# Point mutations in a nanobody against an SgcJ/EcaC family oxidoreductase

The target is an SgcJ/EcaC family oxidoreductase from Streptomyces phaeochromogenes: MGSAGSALPQLKRLIQRQADAWNRGDGTAFANTYAEDAEFITFDGTHLRGRPEMARNFQIYFDHYTKGTRLVFTKVPVTLRYPTPTTAVMITNGCVANPGEPECRPDSHSVQTYVAAHRERGWELVSFQNTRVQNLLPPPRT

The starting nanobody, numbered sequentially along its chain: QVQLQESGGGLVQPGGSLRLSCAASGTSDYILDMGWYRQAPGKERELVASIGPFGGTKYAESVEGRFTISRDNVKNTLYLQMNSLKPEDTAMYYCRDNNRGSWGQGTQVTVSS

Folding the sequences together gives this model.
């Protein structure tokens, strides 16, 4: 029942597949990086449950509300912890870049919490939550 | 069976403001792609504004900068704030669940001097 080893290599592959799917606007491929029963919480508090709901809503977003943005992970991992031998909690940093722009939008920097479970086929992402970073410093004085 | 009920229409002078509401009932799921459409007499129904998954929004060019769509997920209610109203904004305004294709019955907005 113990872990087969570090989750990090498999989690990095899943996250790369997520970025690839985002970058080409593929909602099904994006959702397939999660377990069938995964819980997905967006930066605005929307709670999507399971792959079909994720795939449908990401596809609507990619088709009708985004213009080919790129999902960028800037630190993987910030933290990786194993509360049990079969459970991993990973914190990452990420952001979004506009098409053709090398840098992320300043307002898109975010922190992700992933929960992964070690199951029959290895580590699977079972929960996700995203928080946008806000910079609340006063504006520079003139 | 999603049910949509619009309210907030009325008669207003040019330059005035109205706030439309659309209450959704009959589902426990989020309605994550919703829109306001309008139809003037003798014209086809047209998109005014929509709000999609994760808060993405779109506006018809004729209303951009004047109208603001928003959503309250707790109340399951869609809003349209309409400012700087013009006579050409006169129409029946309809709320739509874009996922299911369900329509409300509409609320009349009339902009007249």
């Amino acid at each position: 029942m113990g872990s087969a080893g570090s989750a990090l290599p498999q989690l990095k592959r899943l996250i790369q597949r997520q970025a690839d799917a985002w970058n080409r606007g593929d909602g099904t491929a994006f959702a397939n990086t999660y377990a069938e029963d995964a819980e997905f919480i967006t930066f605005d508090g929307t709670h999507l449950r399971g792959r079909p709901e994720m795939a449908r809503n990401f596809q609507i977003y990619f088709d009708h509300y985004t213009k080919g943005t790129r999902l960028v992970f800037t630190k993987v991992p910030v933290t990786l912890r194993y509360p049990t031998p079969t459970t991993a909690v990973m914190i990452t940093n990420g952001c979004v870049a506009n098409p053709g722009e090398p840098e992320c939008r300043p307002d898109s920097h975010s922190v992700q919490t992933y929960v992964a479970a070690h199951r029959e086929r290895g580590w699977e992402l079972v929960s996700f939550q995203n928080t946008r970073v806000q910079n609340l410093l006063p504006p520079p004085r003139t | 069976q999603v049910q949509l009920q619009e309210s907030g229409g009325g008669l207003v002078q040019p330059g005035g403001s109205l706030r439309l509401s659309c209450a959704a009932s009959g589902t426990s799921d989020y309605i994550l792609d919703m829109g306001w459409y309008r139809q003037a007499p003798g014209k086809e129904r047209e998109l005014v504004a929509s709000i999609g998954p994760f808060g993405g929004t779109k506006y018809a060019e004729s209303v951009e900068g004047r109208f603001t769509i928003s959503r309250d997920n707790v109340k399951n209610t869609l809003y349209l704030q309409m400012n700087s109203l013009k006579p050409e904004d006169t129409a029946m305004y309809y709320c739509r669940d874009n996922n299911r294709g369900s329509w409300g019955q509409g609320t009349q907005v009339t902009v007249s001097s």

Every structure and binding outcome here comes from a computational prediction, and none has been measured at the bench.

1. S50V replaces a serine in the binder's CDR2 that hydrogen-bonds to target Y65. With S50V, the binder is predicted to bind far less tightly than the starting design. The mutant has no reliable pose from which to read contacts. Valine is nonpolar and branches close to the backbone, and either property could be awkward beside Y65. The starting sequence remains the working design.

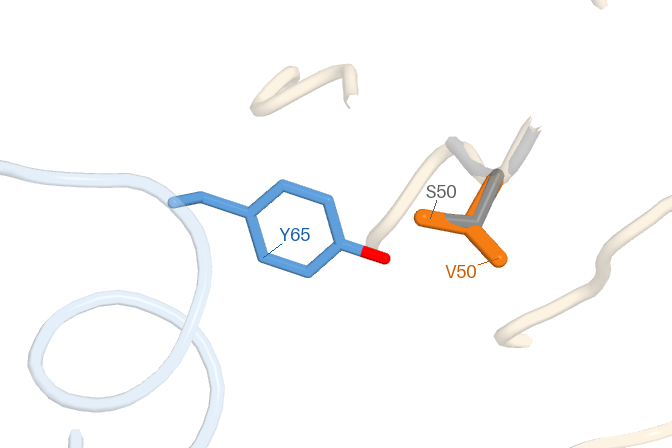
S50V beside target Y65, with the mutant laid onto the earlier pose, the old side chain in gray, the new one in orange and the target in blue. Throughout, dashed lines are the polar contacts of just the one model drawn; a bond that most other predictions lack is treated as absent in the text.

2. G56L puts a leucine on a CDR2 glycine that only grazes target Y65. For this mutant, the predicted affinity declines. Its placement on the target is uncertain, but the loop may need either the small size of glycine or its backbone freedom here. G56 stays.

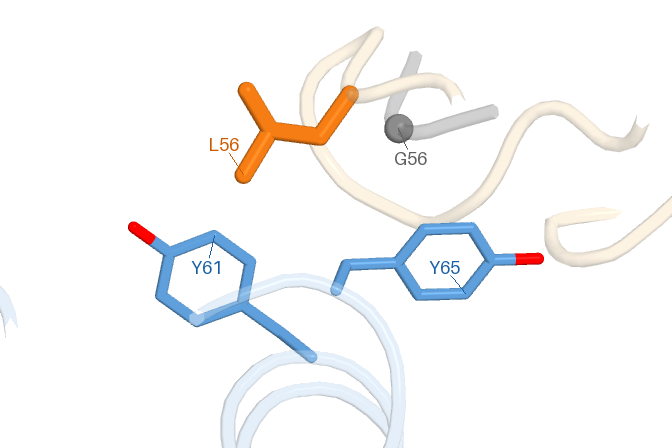
G56L with target Y61 and Y65.

3. P53G removes a CDR2 proline whose ring lies against target N57, I60 and Y65. The prediction for P53G is severely impaired binding, and no convincing complex emerges. Glycine gives up both the ring's packing surface and its restraint on the backbone, so the loop probably loses a ready-made fit to this helical part of the target.

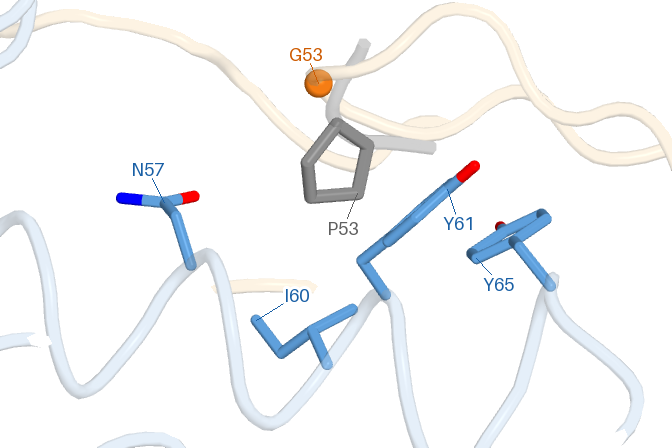
P53G laid onto the earlier pose, with target N57, I60, Y61 and Y65.

4. D33R reverses the charge of a CDR1 aspartate that rests against target I60 and Y65 and hydrogen-bonds to the latter. With D33R, the modelled association deteriorates. The mutant cannot be placed with confidence. Arginine is much longer and cannot accept a hydrogen bond as a carboxylate does, which plausibly makes it a poor substitute next to Y65.

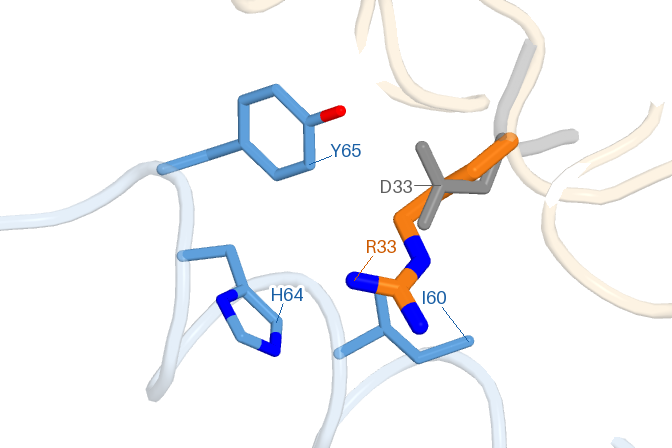
D33R laid onto the earlier pose, with target I60, H64 and Y65.

5. N99E changes a CDR3 asparagine that makes only glancing contact with target I60. Think of N99E as a predicted upgrade to binding. The glutamate forms a salt bridge with target R56 and lies against I60. Nearby, binder L32 trades target T46 for R56 and I60, binder F54 picks up T46, and binder Y30 comes off target H47. A longer, acidic side chain suits an arginine with a hydrophobic neighbour, but with so much shifting, the gain need not come from the salt bridge itself. N99E joins the working design.

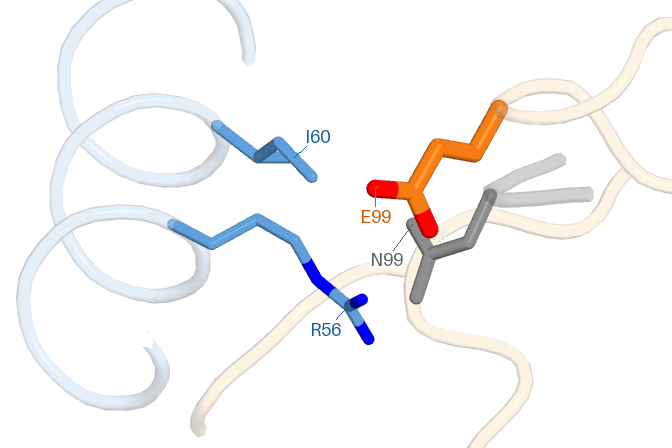
N99E with target R56 and I60.

6. I51P swaps a CDR2 isoleucine, in marginal contact with target Y65, for proline. I51P leaves the predicted hold on the target far looser than that of the working design, with no dependable pose. There was little direct contact to lose, so the damage is probably internal: proline lacks an amide hydrogen and could distort the strand leading into the binding loop.

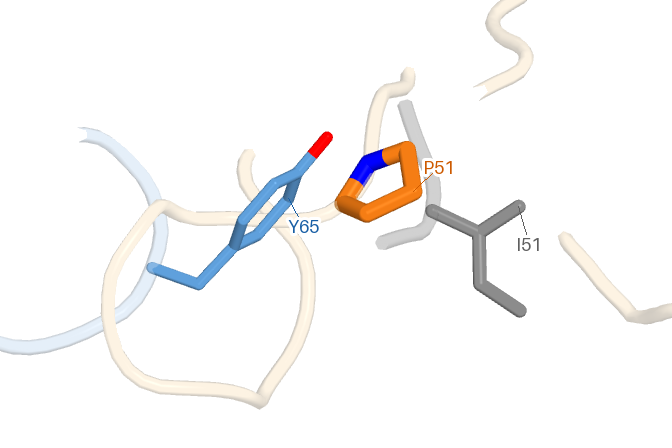
I51P laid onto the earlier pose, near target Y65.

7. Y30S trims a CDR1 tyrosine that now only brushes target R56. With Y30S, the binder is expected to bind about as tightly as before. The serine finds no lasting partner, while binder L32 returns to target T46 from R56 and I60, and binder F54 lets go of T46. The aromatic ring apparently contributes little in this setting. The working design keeps Y30.

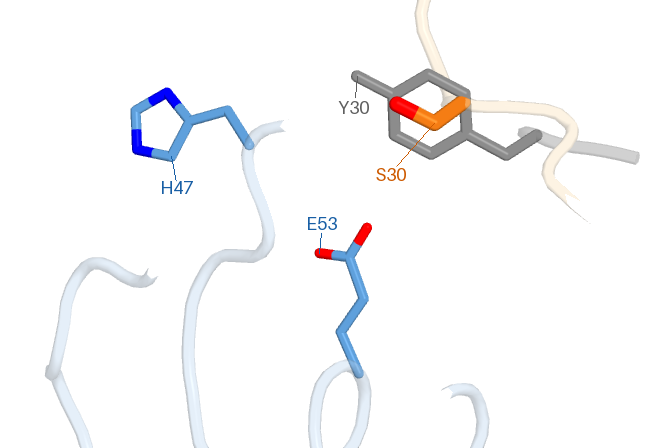
Y30S with target H47 and E53.

8. T57A shortens a CDR2 threonine at the very edge of contact with target Y65. For the T57A mutant, the computed affinity falls steeply. No trustworthy pose is found, and the original contact is too slight to explain the loss. The threonine may help maintain the shape of CDR2.

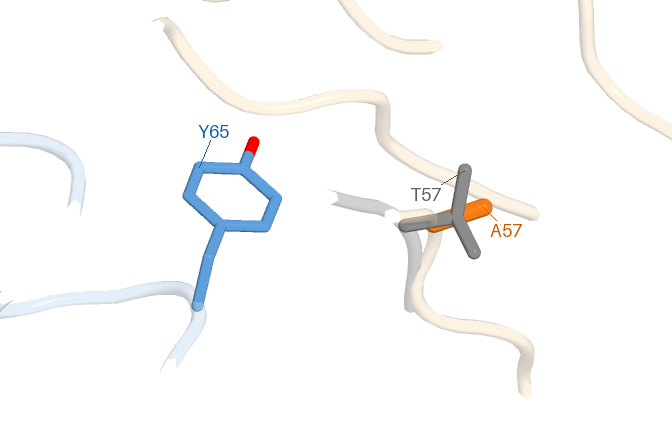
T57A laid onto the earlier pose, near target Y65.

9. E99V exchanges the CDR3 glutamate, which pairs with target R56 and leans on I60, for valine. The prediction for E99V is essentially unaltered binding. The salt bridge is gone and valine scarcely reaches I60. Meanwhile, binder Y30 settles against target T46 and H47, and binder F54 loses T46. The new tyrosine contacts may compensate, or the salt bridge may be worth little by itself. Either way, this position does not seem to require a charge. E99 is carried forward.

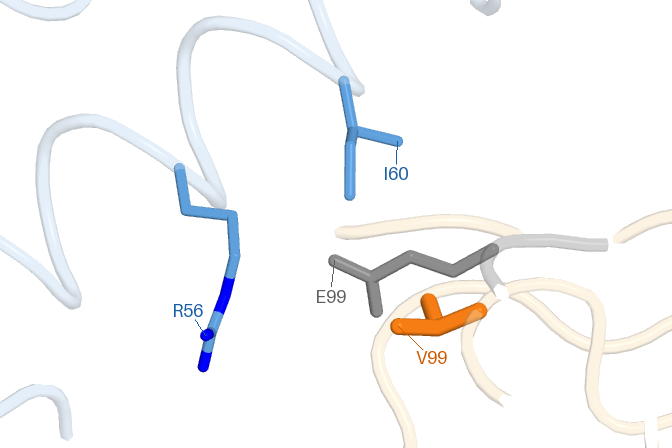
E99V with target R56 and I60.

10. Y30N puts an asparagine in place of the CDR1 tyrosine that skims target R56. Y30N leaves the modelled hold on the target tighter. The asparagine hydrogen-bonds to target E53 and to the backbone of target H47. Binder L32 and F54 shift their contacts just as they do with serine at this position, which makes that mutant a useful control. Since removing the ring is neutral, the gain most likely comes from an amide that reaches polar partners the shorter serine misses. The working design now carries Y30N and N99E.

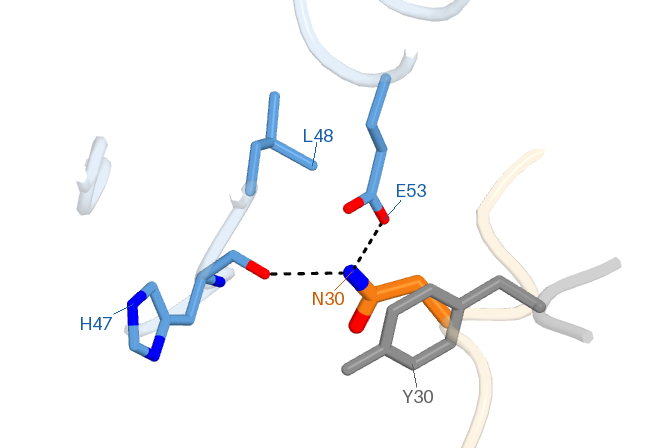
Y30N with target H47, L48 and E53.

11. F54W enlarges the CDR2 phenylalanine nestled among target T42, L48, F58 and Y61. With F54W, the predicted association deteriorates sharply. The tryptophan keeps T42, F58 and Y61, adds a hydrogen bond to T42, and touches target F43 in place of L48. Binder L32 also gains target N57. These contacts look respectable and do not explain so large a loss. Perhaps the bigger ring sits badly in this largely hydrophobic site between strand and helix.

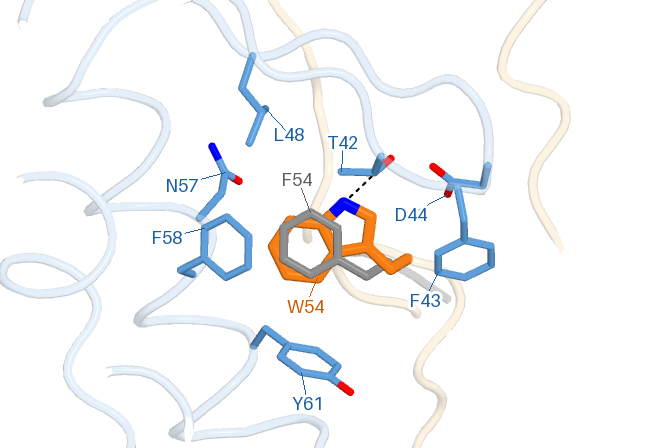
F54W among target T42, F43, L48, F58, Y61 and their neighbours.

12. S50N alters the CDR2 serine that both hydrogen-bonds to target Y65 and sits against it. Think of S50N as neutral for predicted binding. The asparagine keeps the packing without the hydrogen bond, and binder L32 gains target N57. That bond therefore looks dispensable, and the trouble with valine more likely lies in its branched shape or nonpolar character. The working design retains S50.

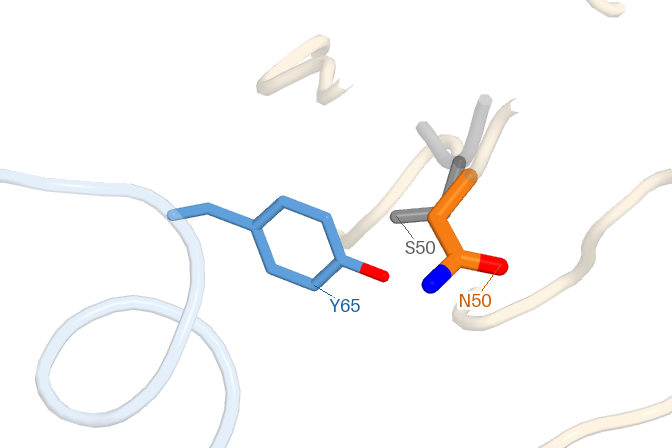
S50N beside target Y65.

13. D33T places a threonine where the CDR1 aspartate contacts target I60 and Y65 and hydrogen-bonds to Y65. The model returns greatly impaired binding for D33T. The binder adopts a different pose, in which the threonine merely grazes target F43. Since both a long basic residue and a short neutral one fare worse here, the aspartate probably helps set the binder's orientation against Y65.

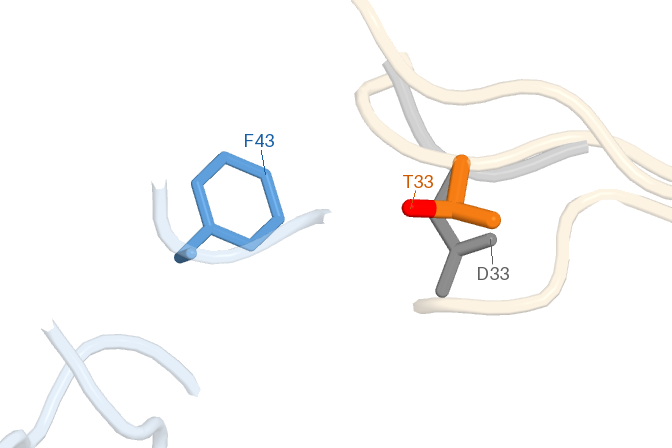
D33T near target F43, with the old binder laid onto the new pose.

14. G55D introduces an aspartate at a CDR2 glycine that lightly touches target D44. For this mutant, the predicted affinity drops. The new carboxylate lies near that of D44, so repulsion is a likely cause, though losing glycine's flexibility could also matter. CDR1 is affected too: binder N30 loses its hydrogen bonds to target H47 and E53, and binder L32 moves from target T46 to R56, N57 and I60.

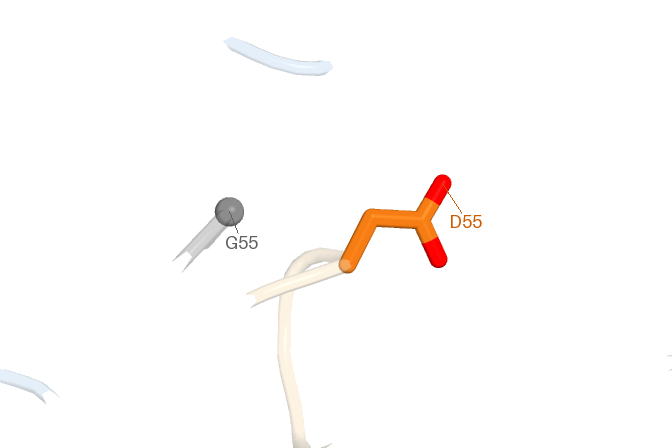
G55D, with no target residue close enough to be drawn.

15. I51R substitutes arginine for the CDR2 isoleucine that just reaches target Y65. The computed result for I51R is about the same binding as the working design. The arginine forms a salt bridge with target D44, and binder L32 and F54 both gain target N57. The cost of desolvating the charges and ordering a long side chain may cancel the benefit. Tolerance of so different a residue also supports a backbone explanation for the proline result. I51 is kept.

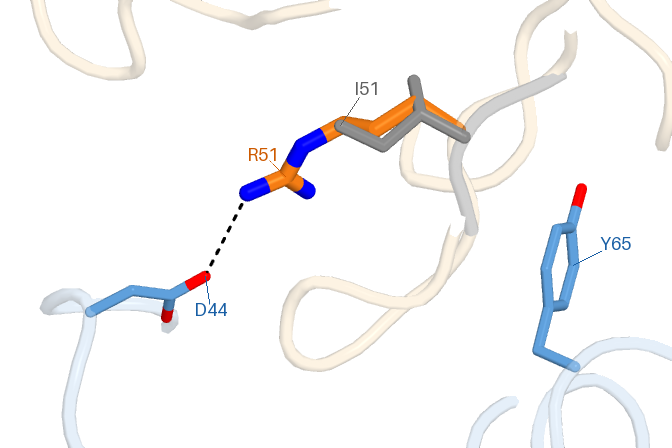
I51R with target D44 and Y65.

16. G52Y adds an aromatic side chain to a CDR2 glycine in faint contact with target Y65. With G52Y, the modelled association becomes much weaker. The tyrosine lies against target I60 and H64, binder L32 gains target N57, and binder F54 gains target F43 and T46. However, binder D33 and S50 both lose their hydrogen bonds to Y65, and D33 no longer rests against it. The added bulk seems to disrupt the fit around Y65, at a cost the new contacts do not repay.

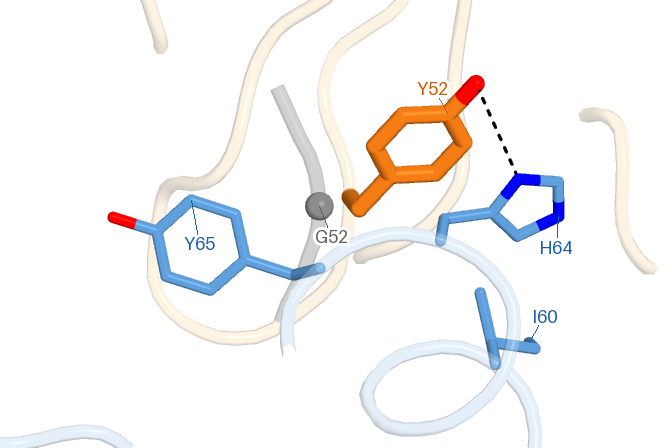
G52Y with target I60, H64 and Y65.

17. G52Q gives the same glycine beside target Y65 a slimmer, flexible, polar side chain. G52Q leaves the predicted hold on the target far looser than that of the working design. No well-defined complex is obtained. The result suggests that the difficulty at this position extends beyond rigid aromatic rings.

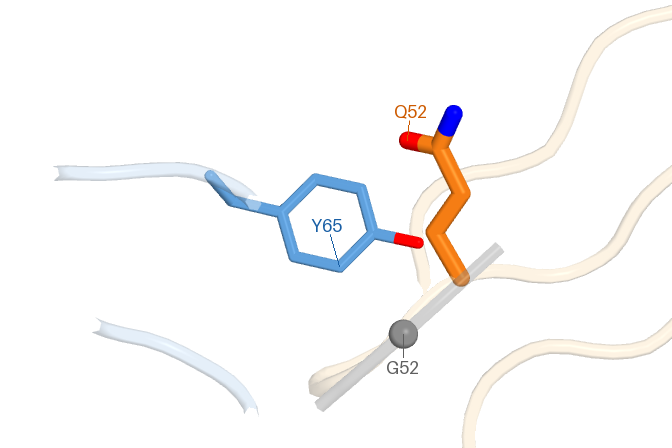
G52Q beside target Y65.

18. G52K replaces that glycine, with its slight contact to target Y65, by a positively charged lysine. Think of G52K as a large downgrade to predicted binding. Again the pose is unresolved. Aromatic, neutral polar and charged side chains all do badly, which points to a lack of room or to a backbone conformation that favors glycine. All are fairly large, however, so these mutants cannot separate the two explanations.

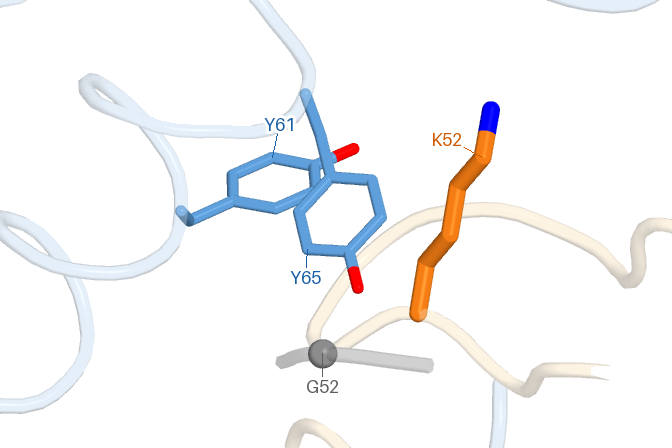
G52K with target Y61 and Y65.

The best design overall carries Y30N and N99E: QVQLQESGGGLVQPGGSLRLSCAASGTSDNILDMGWYRQAPGKERELVASIGPFGGTKYAESVEGRFTISRDNVKNTLYLQMNSLKPEDTAMYYCRDNERGSWGQGTQVTVSS

It is predicted to bind far better than the starting nanobody, with moderate confidence in the modelled interface.

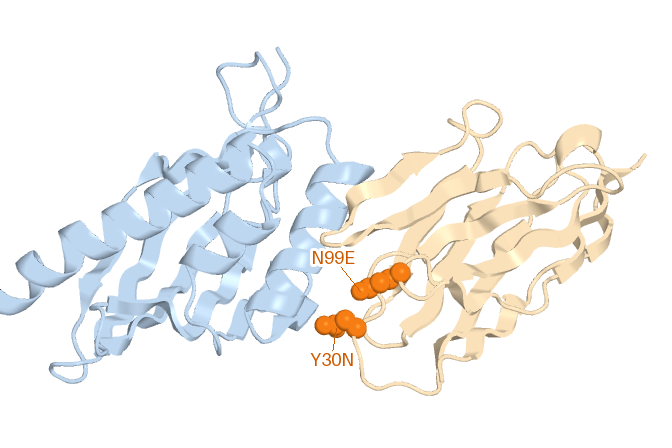
The final complex, with the target in pale blue, the binder in pale orange and the side chains introduced by Y30N and N99E as orange spheres.

The predictions favor a binder that fits closely around target Y65 and fills the neighbouring hydrophobic site. Binder D33, S50, P53 and K58 gather around Y65, with D33 and P53 also covering target I60, while binder F54 sits among target T42, L48, F58 and Y61. Among the residues tried, the binder does best with aspartate at 33, a small polar side chain at 50, proline at 53 and phenylalanine at 54. Binder K58 and L32, the latter against target T46, are never varied, so their requirements remain open.

The predicted gains lie around this core. Asparagine at binder position 30 reaches target E53 and the H47 backbone. Glutamate at 99 pairs with target R56, although valine does about as well when tested alongside binder Y30.

The predictions disfavor disturbing the binder's CDR2, even where it hardly meets the target: keep the glycines at 52, 55 and 56 and the threonine at 57, and avoid valine at 50, proline at 51, tryptophan at 54 and an acid next to target D44. An added hydrogen bond or salt bridge does not by itself improve predicted binding, and new contacts seem to help only when the existing fit is preserved.